The target is a sugar phosphate isomerase from Nocardioides.

Target sequence: MNETLLTEWCAEIQTEPTRIRTRFPAAARELGRSPGTATEPGEERVEDDVRLRLLGALGRGLADDADRLSTEVHDLYRFGDADERRAVVLGLGLLSEELGDRAVDLLHDALRTNDPRLVAAAVGTYAARLDDAMWRQAVLKCLFVGVPLRLVSGLDDRADDELRRMVADYAAERQAAGREVPSDALPFLSAPVPTTTRES

Starting nanobody, numbered sequentially along the chain: QVQLQESGGGLVQAGGSLRLSCAASGSKFRPDEMGWYRQAPGKQRELVAVIFLASTNYADSVKGRFTISRDNAKNTVYLQMDSLRPEDTAVYYCNANYGYPDPGEYWGQGTQVTVSS

Here is the predicted structure of the unmutated complex.
Amino acid sequence: MNETLLTEWCAEIQTEPTRIRTRFPAAARELGRSPGTATEPGEERVEDDVRLRLLGALGRGLADDADRLSTEVHDLYRFGDADERRAVVLGLGLLSEELGDRAVDLLHDALRTNDPRLVAAAVGTYAARLDDAMWRQAVLKCLFVGVPLRLVSGLDDRADDELRRMVADYAAERQAAGREVPSDALPFLSAPVPTTTRES
Amino acid sequence: QVQLQESGGGLVQAGGSLRLSCAASGSKFRPDEMGWYRQAPGKQRELVAVIFLASTNYADSVKGRFTISRDNAKNTVYLQMDSLRPEDTAVYYCNANYGYPDPGEYWGQGTQVTVSS
């Protein structure tokens, strides 16, 4: 990783935010990348880390202009390749205070793909801004595409009886068809349902 | 063996509507995910809409105009297409997926939708 150049690019972006439009696509080539091909959802990669630092600089440069920050973030996602889109989604948690709910639609877009690495990015800390119905669907999406549920931010605290029912329904349909159930679904099938919330 | 049969395509004038259907057969249980993709001449196939359990998702280009739904009793998924535009002209393919850890993906033969100006 070229730490000197990364520091220079962060300073450029903080002072002149539009510089990110050319720096962000070039980041892996110019600043560094991890060797080999990514194979696991949530795997830490140098190219993601350097892009996150650039997004942090963008957030500092536009700290007082949430609408403009949102516009730049959306454009980086819309016109980016798979790696760039993943880095934007990973960075939303970093930018959450500045953005508010402005980028929740990017989570929705990521969650409708079947790319496990992009889905894993979508269930990070910014997913706290998803409404409950969409959040439960995101957890089911993780099971569907093979994203480990340990990567879902806040799962233990936010999991509720409705999620357990949805996971149980998913598992029951697969079992009836003689298909395997994802192993991460199993704890939801054995967990007791709280008595005060079972009436809906 | 899962087989997907699309129907409902055809020729329609801009501003009109069509309803596509896709019936799944050859398996005793529903796919985990069903959806519609489209491919215009000279372009790559792109996602239009997908239904996963109770959740529906749409490509930005069709939001507010297209509605995906399903009839579980018939193992059938529908795409209601309203306010059609010439750029919606494409072959529309039904897609069905069974997810991890035992994935399987199936495609229909496609149905032509032509929107004339």

Every structure and effect on binding described here is computed, with outcomes taken from an interface score rather than an experiment.

What does Phe29Glu + Asp32Phe do in the binder's CDR1?

Result: The mutant ranks far lower than the starting design, which remains the template, the best design so far. In the template, Phe29 rests against target Ala177 and Arg179, while Asp32 contacts target Phe144 and Tyr170 and forms a salt bridge with Arg174. The mutant cannot be placed reliably, and either change could be responsible.

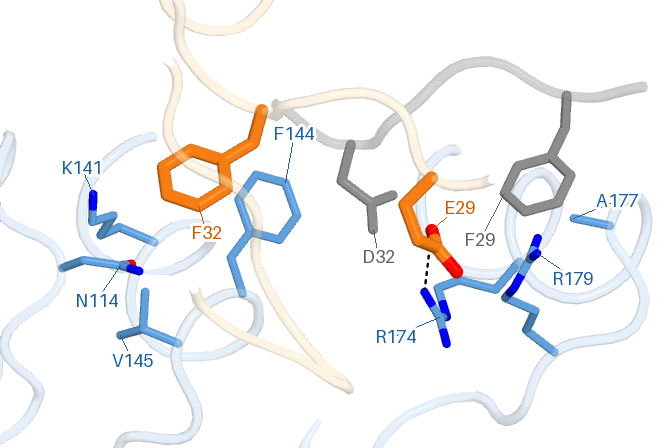
Phe29Glu + Asp32Phe near target Phe144, Arg174 and Arg179, with old side chains gray, new ones orange and target residues blue. These views use one predicted model apiece and draw its polar contacts as dashes; only those that persist from model to model count as bonds in the text.

How does Tyr58Asn + Pro101Leu fare?

Result: It is far inferior by the score. Tyr58 in CDR2 only grazes target Arg112, whereas Pro101 in CDR3 lies along the target's Glu180, Val181 and Pro182. Leucine may fit that stretch poorly, but no dependable pose emerges to show it.

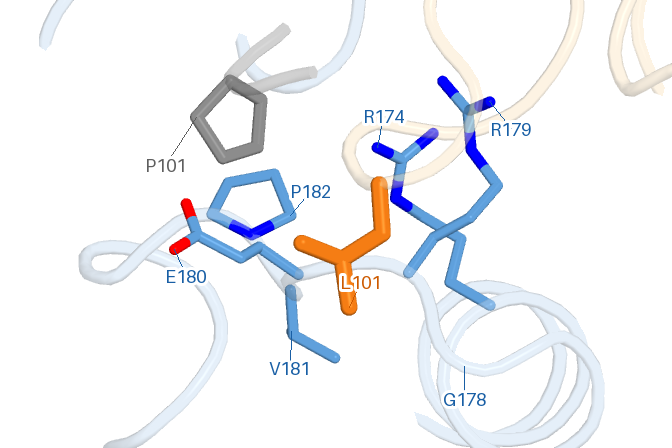
Pro101Leu, overlaid on the template's pose, beside target Glu180, Val181 and Pro182.

What about Tyr58Leu + Tyr100Phe?

Result: This mutant ranks worse, and its placement is uncertain. The template's Tyr100, in CDR3, touches target Gly146 and shares a backbone-to-backbone hydrogen bond with target Phe144, a larger role than Tyr58 has.

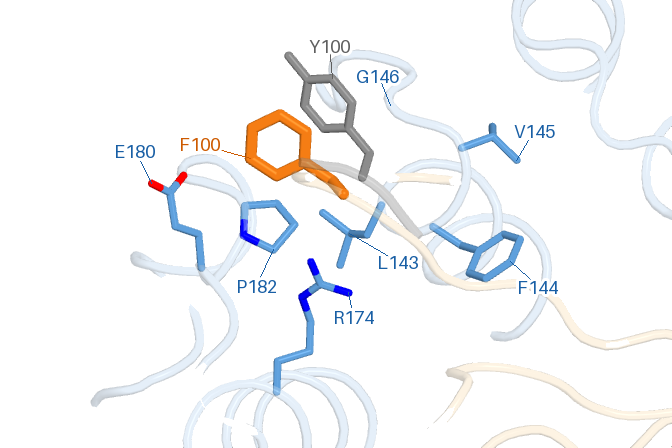
Tyr100Phe near target Phe144, Val145 and Gly146.

And Tyr100Phe alone?

Result: The predicted effect is strongly negative, with no trustworthy pose. Phenylalanine lacks only the hydroxyl, which a backbone hydrogen bond does not require, so the contacts do not explain the loss.

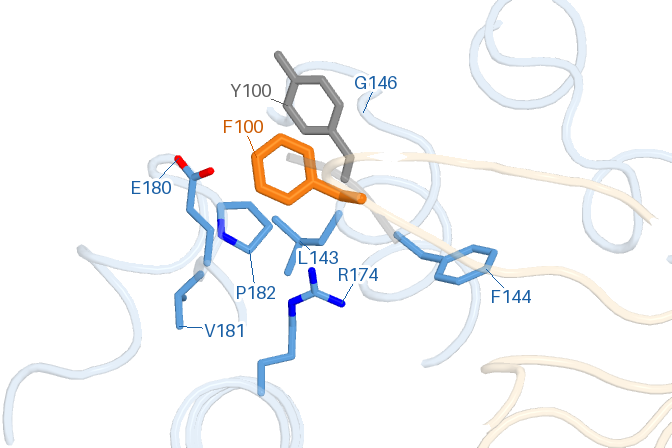
Tyr100Phe with target Phe144, Gly146 and Pro182.

Where does Asp32Phe + Asp102Glu rank?

Result: It ranks far lower and has no settled position on the target. The template's Asp102, in CDR3, meets target Arg179 through packing and a backbone hydrogen bond. Glutamate lengthens that side chain, while phenylalanine at binder position 32 cannot keep the salt bridge to target Arg174. Either could matter.

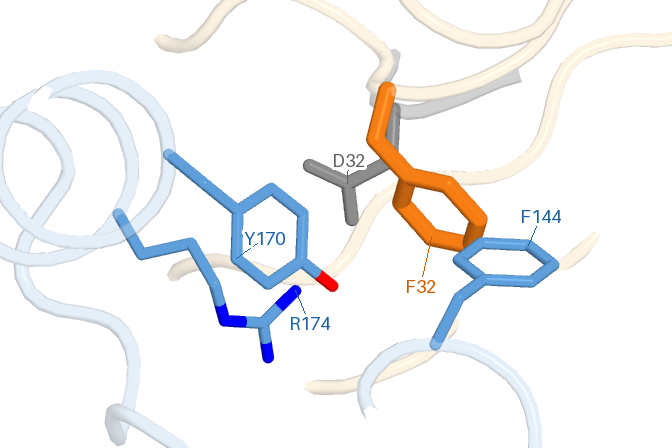
Asp32Phe, overlaid on the template's pose, near target Phe144, Tyr170 and Arg174.

What happens with Pro101Asp in CDR3?

Result: The mutant ranks higher and becomes the template. Proline's packing against target residues 180 to 182 gives way to salt bridges with target Arg174 and Arg179, suggesting that a negative charge suits this pair of arginines. Binder Tyr98 also gains a backbone hydrogen bond to target Arg179, and binder Tyr100 now reaches target Pro182.

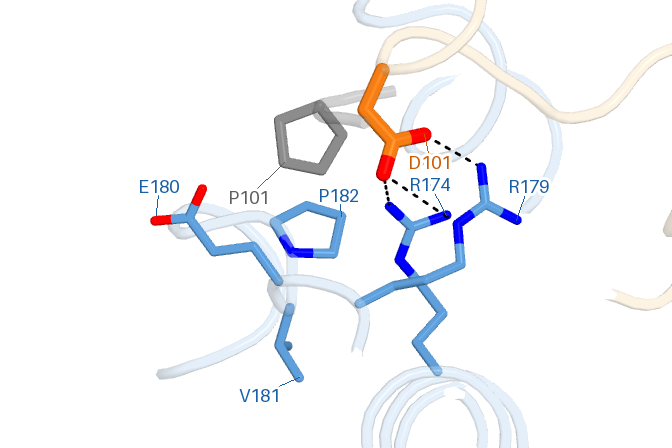
Pro101Asp with target Arg174, Arg179 and Pro182.

What does Leu53Asp do in CDR2?

Result: It is computed to be highly unfavorable, and the complex cannot be modelled with confidence. Leu53 sits against target Leu140 and Tyr170, where a carboxylate would probably shed water without finding a compensating charge.

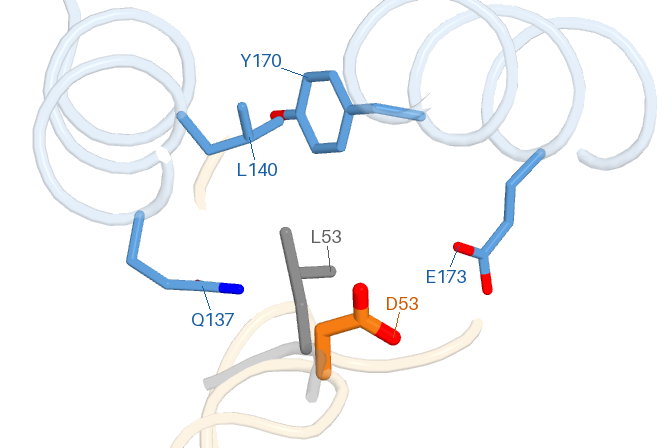
Leu53Asp, overlaid on the template's pose, near target Leu140, Tyr170 and Glu173.

Next door, how does Phe52Trp compare?

Result: It ranks far worse, with no reliable placement. Phe52 nestles against target Leu140, Lys141 and Phe144. Tryptophan is also aromatic, but its larger ring system may not fit there.

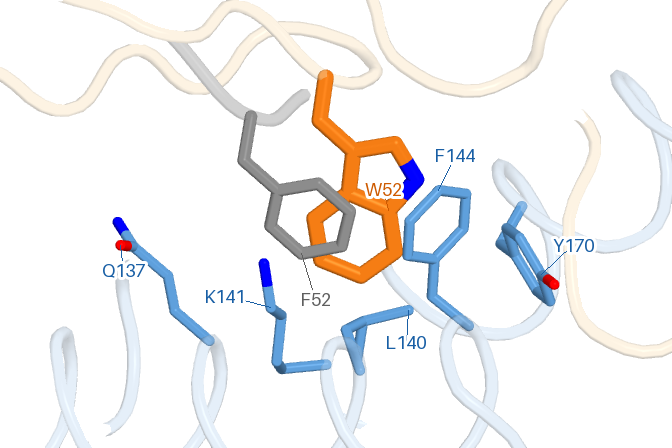
Phe52Trp among target Leu140, Lys141 and Phe144.

Back in CDR1, what is the effect of Phe29Ile?

Result: The mutant is inferior by the score. Isoleucine touches target Ala177 and Arg179 just as phenylalanine does, so the contacts offer no clear reason.

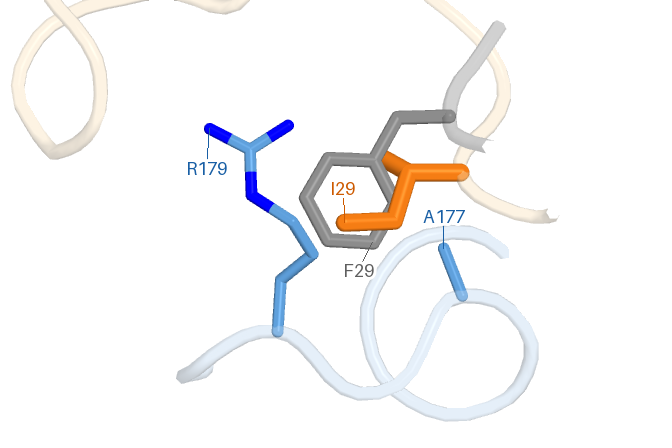
Phe29Ile beside target Ala177 and Arg179.

What about Lys28Thr + Phe29Leu in the same loop?

Result: This mutant is far superior by the score, and both changes join Pro101Asp in the template. Lys28 has no consistent partner, while Thr28 brushes target Arg179. Leu29 keeps the contact with that arginine but not with target Ala177. Removing a positive charge near an arginine may help, though neither change is tested alone.

Farther away, framework Gln44 gains packing and a hydrogen bond with target Arg78, and binder Asn97 trades its contact with target Phe144 for a hydrogen bond to the backbone of target Arg112. Hydrogen bonds from binder Glu33 to target Asn114 and from binder Tyr98 to target Arg179 disappear. The gain may therefore reflect adjustments across the interface.

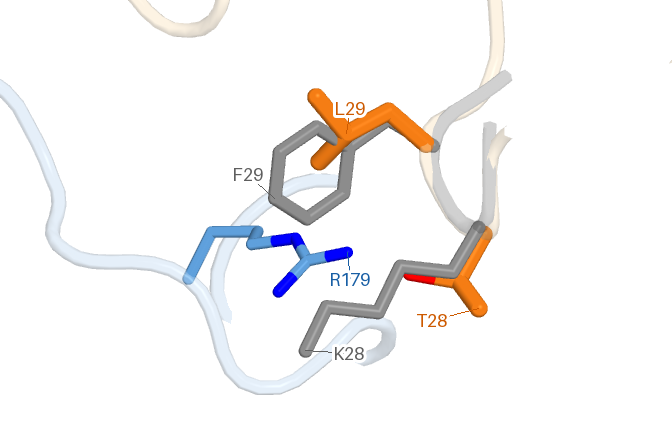
Lys28Thr + Phe29Leu near target Arg179, with the earlier binder overlaid on the new pose.

How does Phe52Pro fare in CDR2?

Result: It ranks far lower and yields no convincing pose. Proline removes the aromatic ring that meets target Leu140, Lys141 and Phe144, and its constrained backbone could also distort the loop.

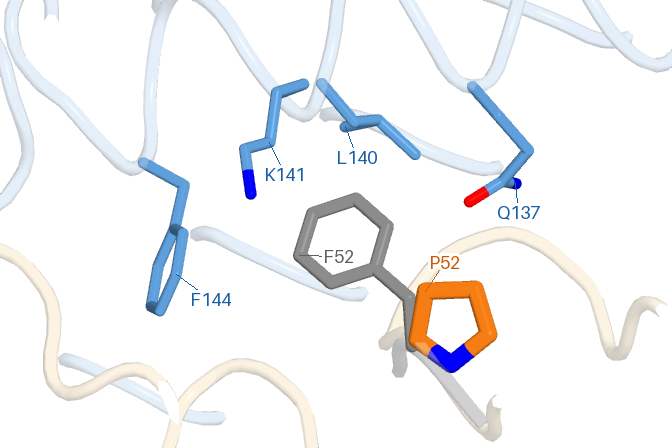
Phe52Pro, overlaid on the template's pose, near target Leu140, Lys141 and Phe144.

What follows from Asn97Tyr in CDR3?

Result: The predicted effect is strongly negative. Tyrosine still touches target Asn114 and adds Phe144, but loses asparagine's hydrogen bond to the target's Arg112 backbone. The binder shifts, parting its Gln44 from target Arg78 and breaking its Gly99 backbone hydrogen bond to target Asn114. New contacts, including a salt bridge from binder Asp32 to target Arg174, apparently do not compensate.

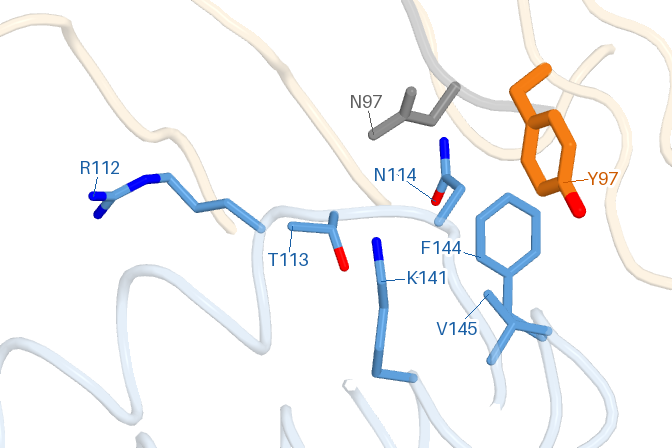
Asn97Tyr among target Arg112, Asn114 and Phe144.

Where does Phe52Met stand?

Result: It is far inferior to the template, and its pose is uncertain. Methionine is hydrophobic but flexible, so the target's Leu140, Lys141 and Phe144 seem to favor a flat ring as well as a nonpolar surface.

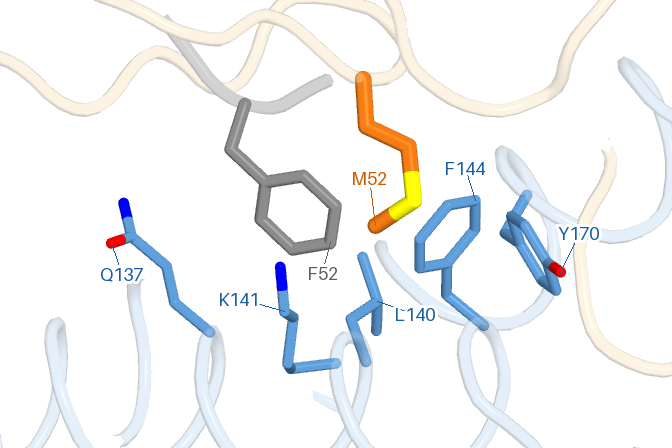
Phe52Met beside target Leu140, Lys141 and Phe144.

What does Leu29Phe + Asp32Ser do in CDR1?

Result: The mutant ranks far worse. The restored Phe29 regains target Ala177, and Ser32 touches target Phe144 as Asp32 does in this template. Yet the binder shifts, gaining other contacts with target Asn114 and Phe144 while its Gln44 loses target Arg78 and its Asn97 loses the bond to target Arg112. The blame cannot be assigned to one change.

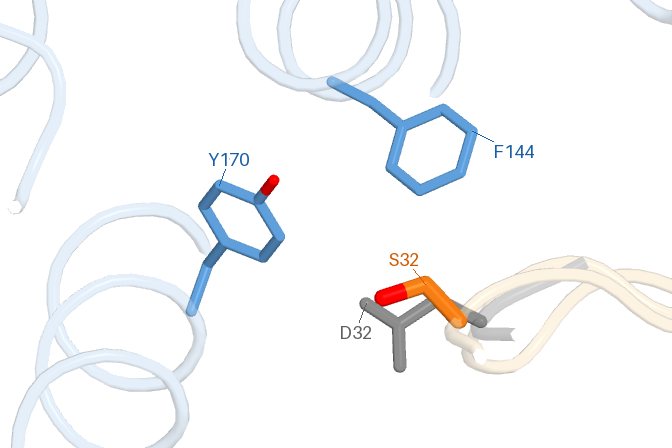
Asp32Ser near target Phe144 and Tyr170.

How does Asn57Met in CDR2 compare?

Result: It is computed to be highly unfavorable. Asn57 only skims target Met134, whereas methionine lies against both Met134 and Arg112. However, binder Asn97 and Gly99 lose their hydrogen bonds to target Arg112 and Asn114, binder Gln44 loses its packing with target Arg78, and binder Asp32 approaches the like-charged target Glu173. Extra local packing seems to come at a greater cost elsewhere.

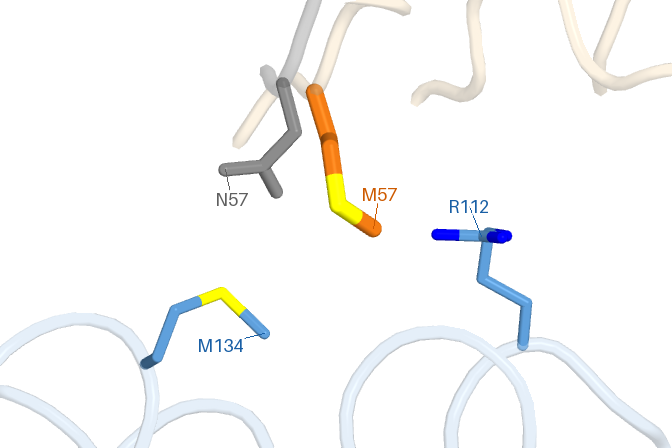
Asn57Met with target Arg112 and Met134.

What about Phe52Glu + Leu53Met?

Result: The pair ranks far lower, with no dependable model of the complex. Both original side chains cover target Leu140 within a largely nonpolar patch. Burying a charge there is a plausible cause, but the methionine may contribute too.

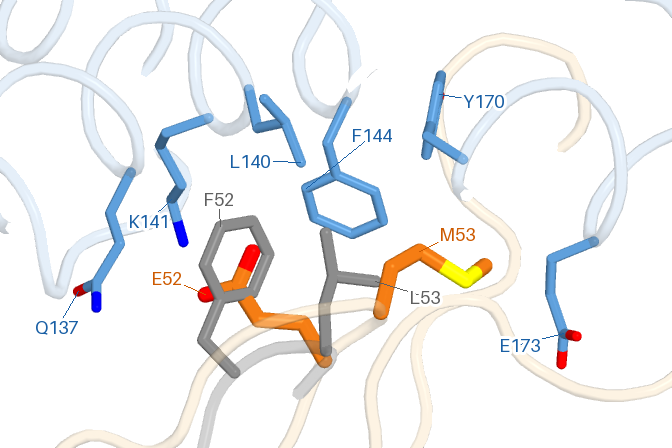
Phe52Glu + Leu53Met near target Leu140, Lys141, Phe144 and Tyr170.

And what does Phe52Asp do?

Result: The predicted effect is strongly negative, and the placement is unreliable. Although target Lys141 offers a positive charge, it already pairs with binder Glu33, and a short carboxylate probably cannot replace the ring against target Leu140 and Phe144.

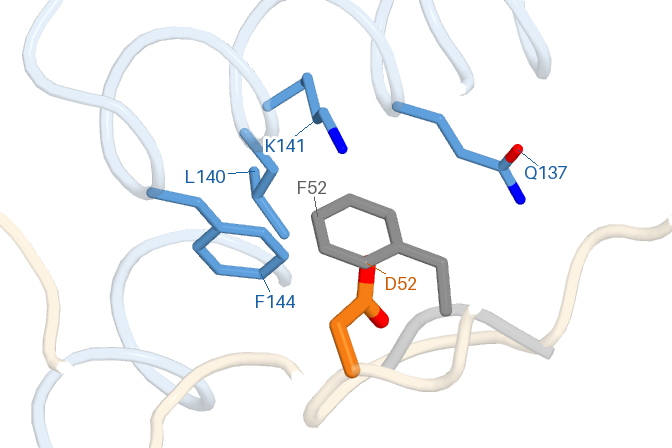
Phe52Asp beside target Leu140, Lys141 and Phe144.

What is the effect of Gly99Arg in CDR3?

Result: The mutant ranks far worse and finds no clear pose. Gly99 makes a backbone hydrogen bond with target Asn114. Arginine may crowd this close approach or disfavor a loop shape that glycine allows.

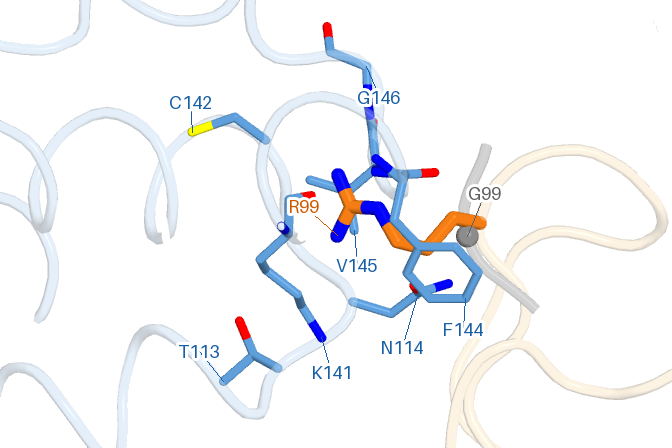
Gly99Arg, overlaid on the template's pose, near target Asn114, Lys141 and Val145.

The best design overall carries Lys28Thr + Phe29Leu + Pro101Asp, ranks far higher than the start and has a confidently predicted interface.

Its sequence: QVQLQESGGGLVQAGGSLRLSCAASGSTLRPDEMGWYRQAPGKQRELVAVIFLASTNYADSVKGRFTISRDNAKNTVYLQMDSLRPEDTAVYYCNANYGYDDPGEYWGQGTQVTVSS

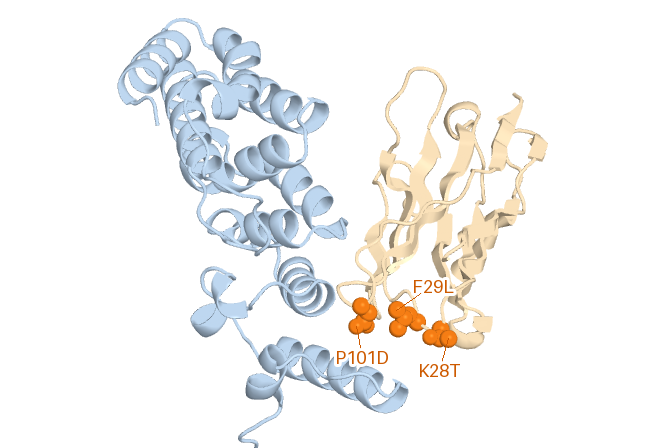
The whole final complex, with the target pale blue, the binder pale orange and the side chains that differ from the start as orange spheres.

What, then, does this target want from a binder? The predictions favor hydrophobic CDR2 side chains, Phe52 and Leu53, over the target's helical patch of Leu140, Lys141, Phe144 and Tyr170. Around it they favor complementary charges: binder Asp101 with target Arg174, supported by a single change, and binder Arg30 and Glu33 with target Glu173 and Lys141, which are modelled but never varied. Beside target Arg179, they prefer Thr28 and Leu29 as a pair.

In CDR3, they favor keeping Tyr100 against the target's 144 to 146 segment, with compact Asn97 and Gly99 hydrogen bonding to target Arg112 and Asn114. Framework Gln44 extends the interface to target Arg78. The predictions argue against replacing binder Phe52, putting acids at 52 or 53, adding bulk at 57, 97 or 99, or removing the Tyr100 hydroxyl, and against gaining a local contact at the expense of hydrogen bonds elsewhere.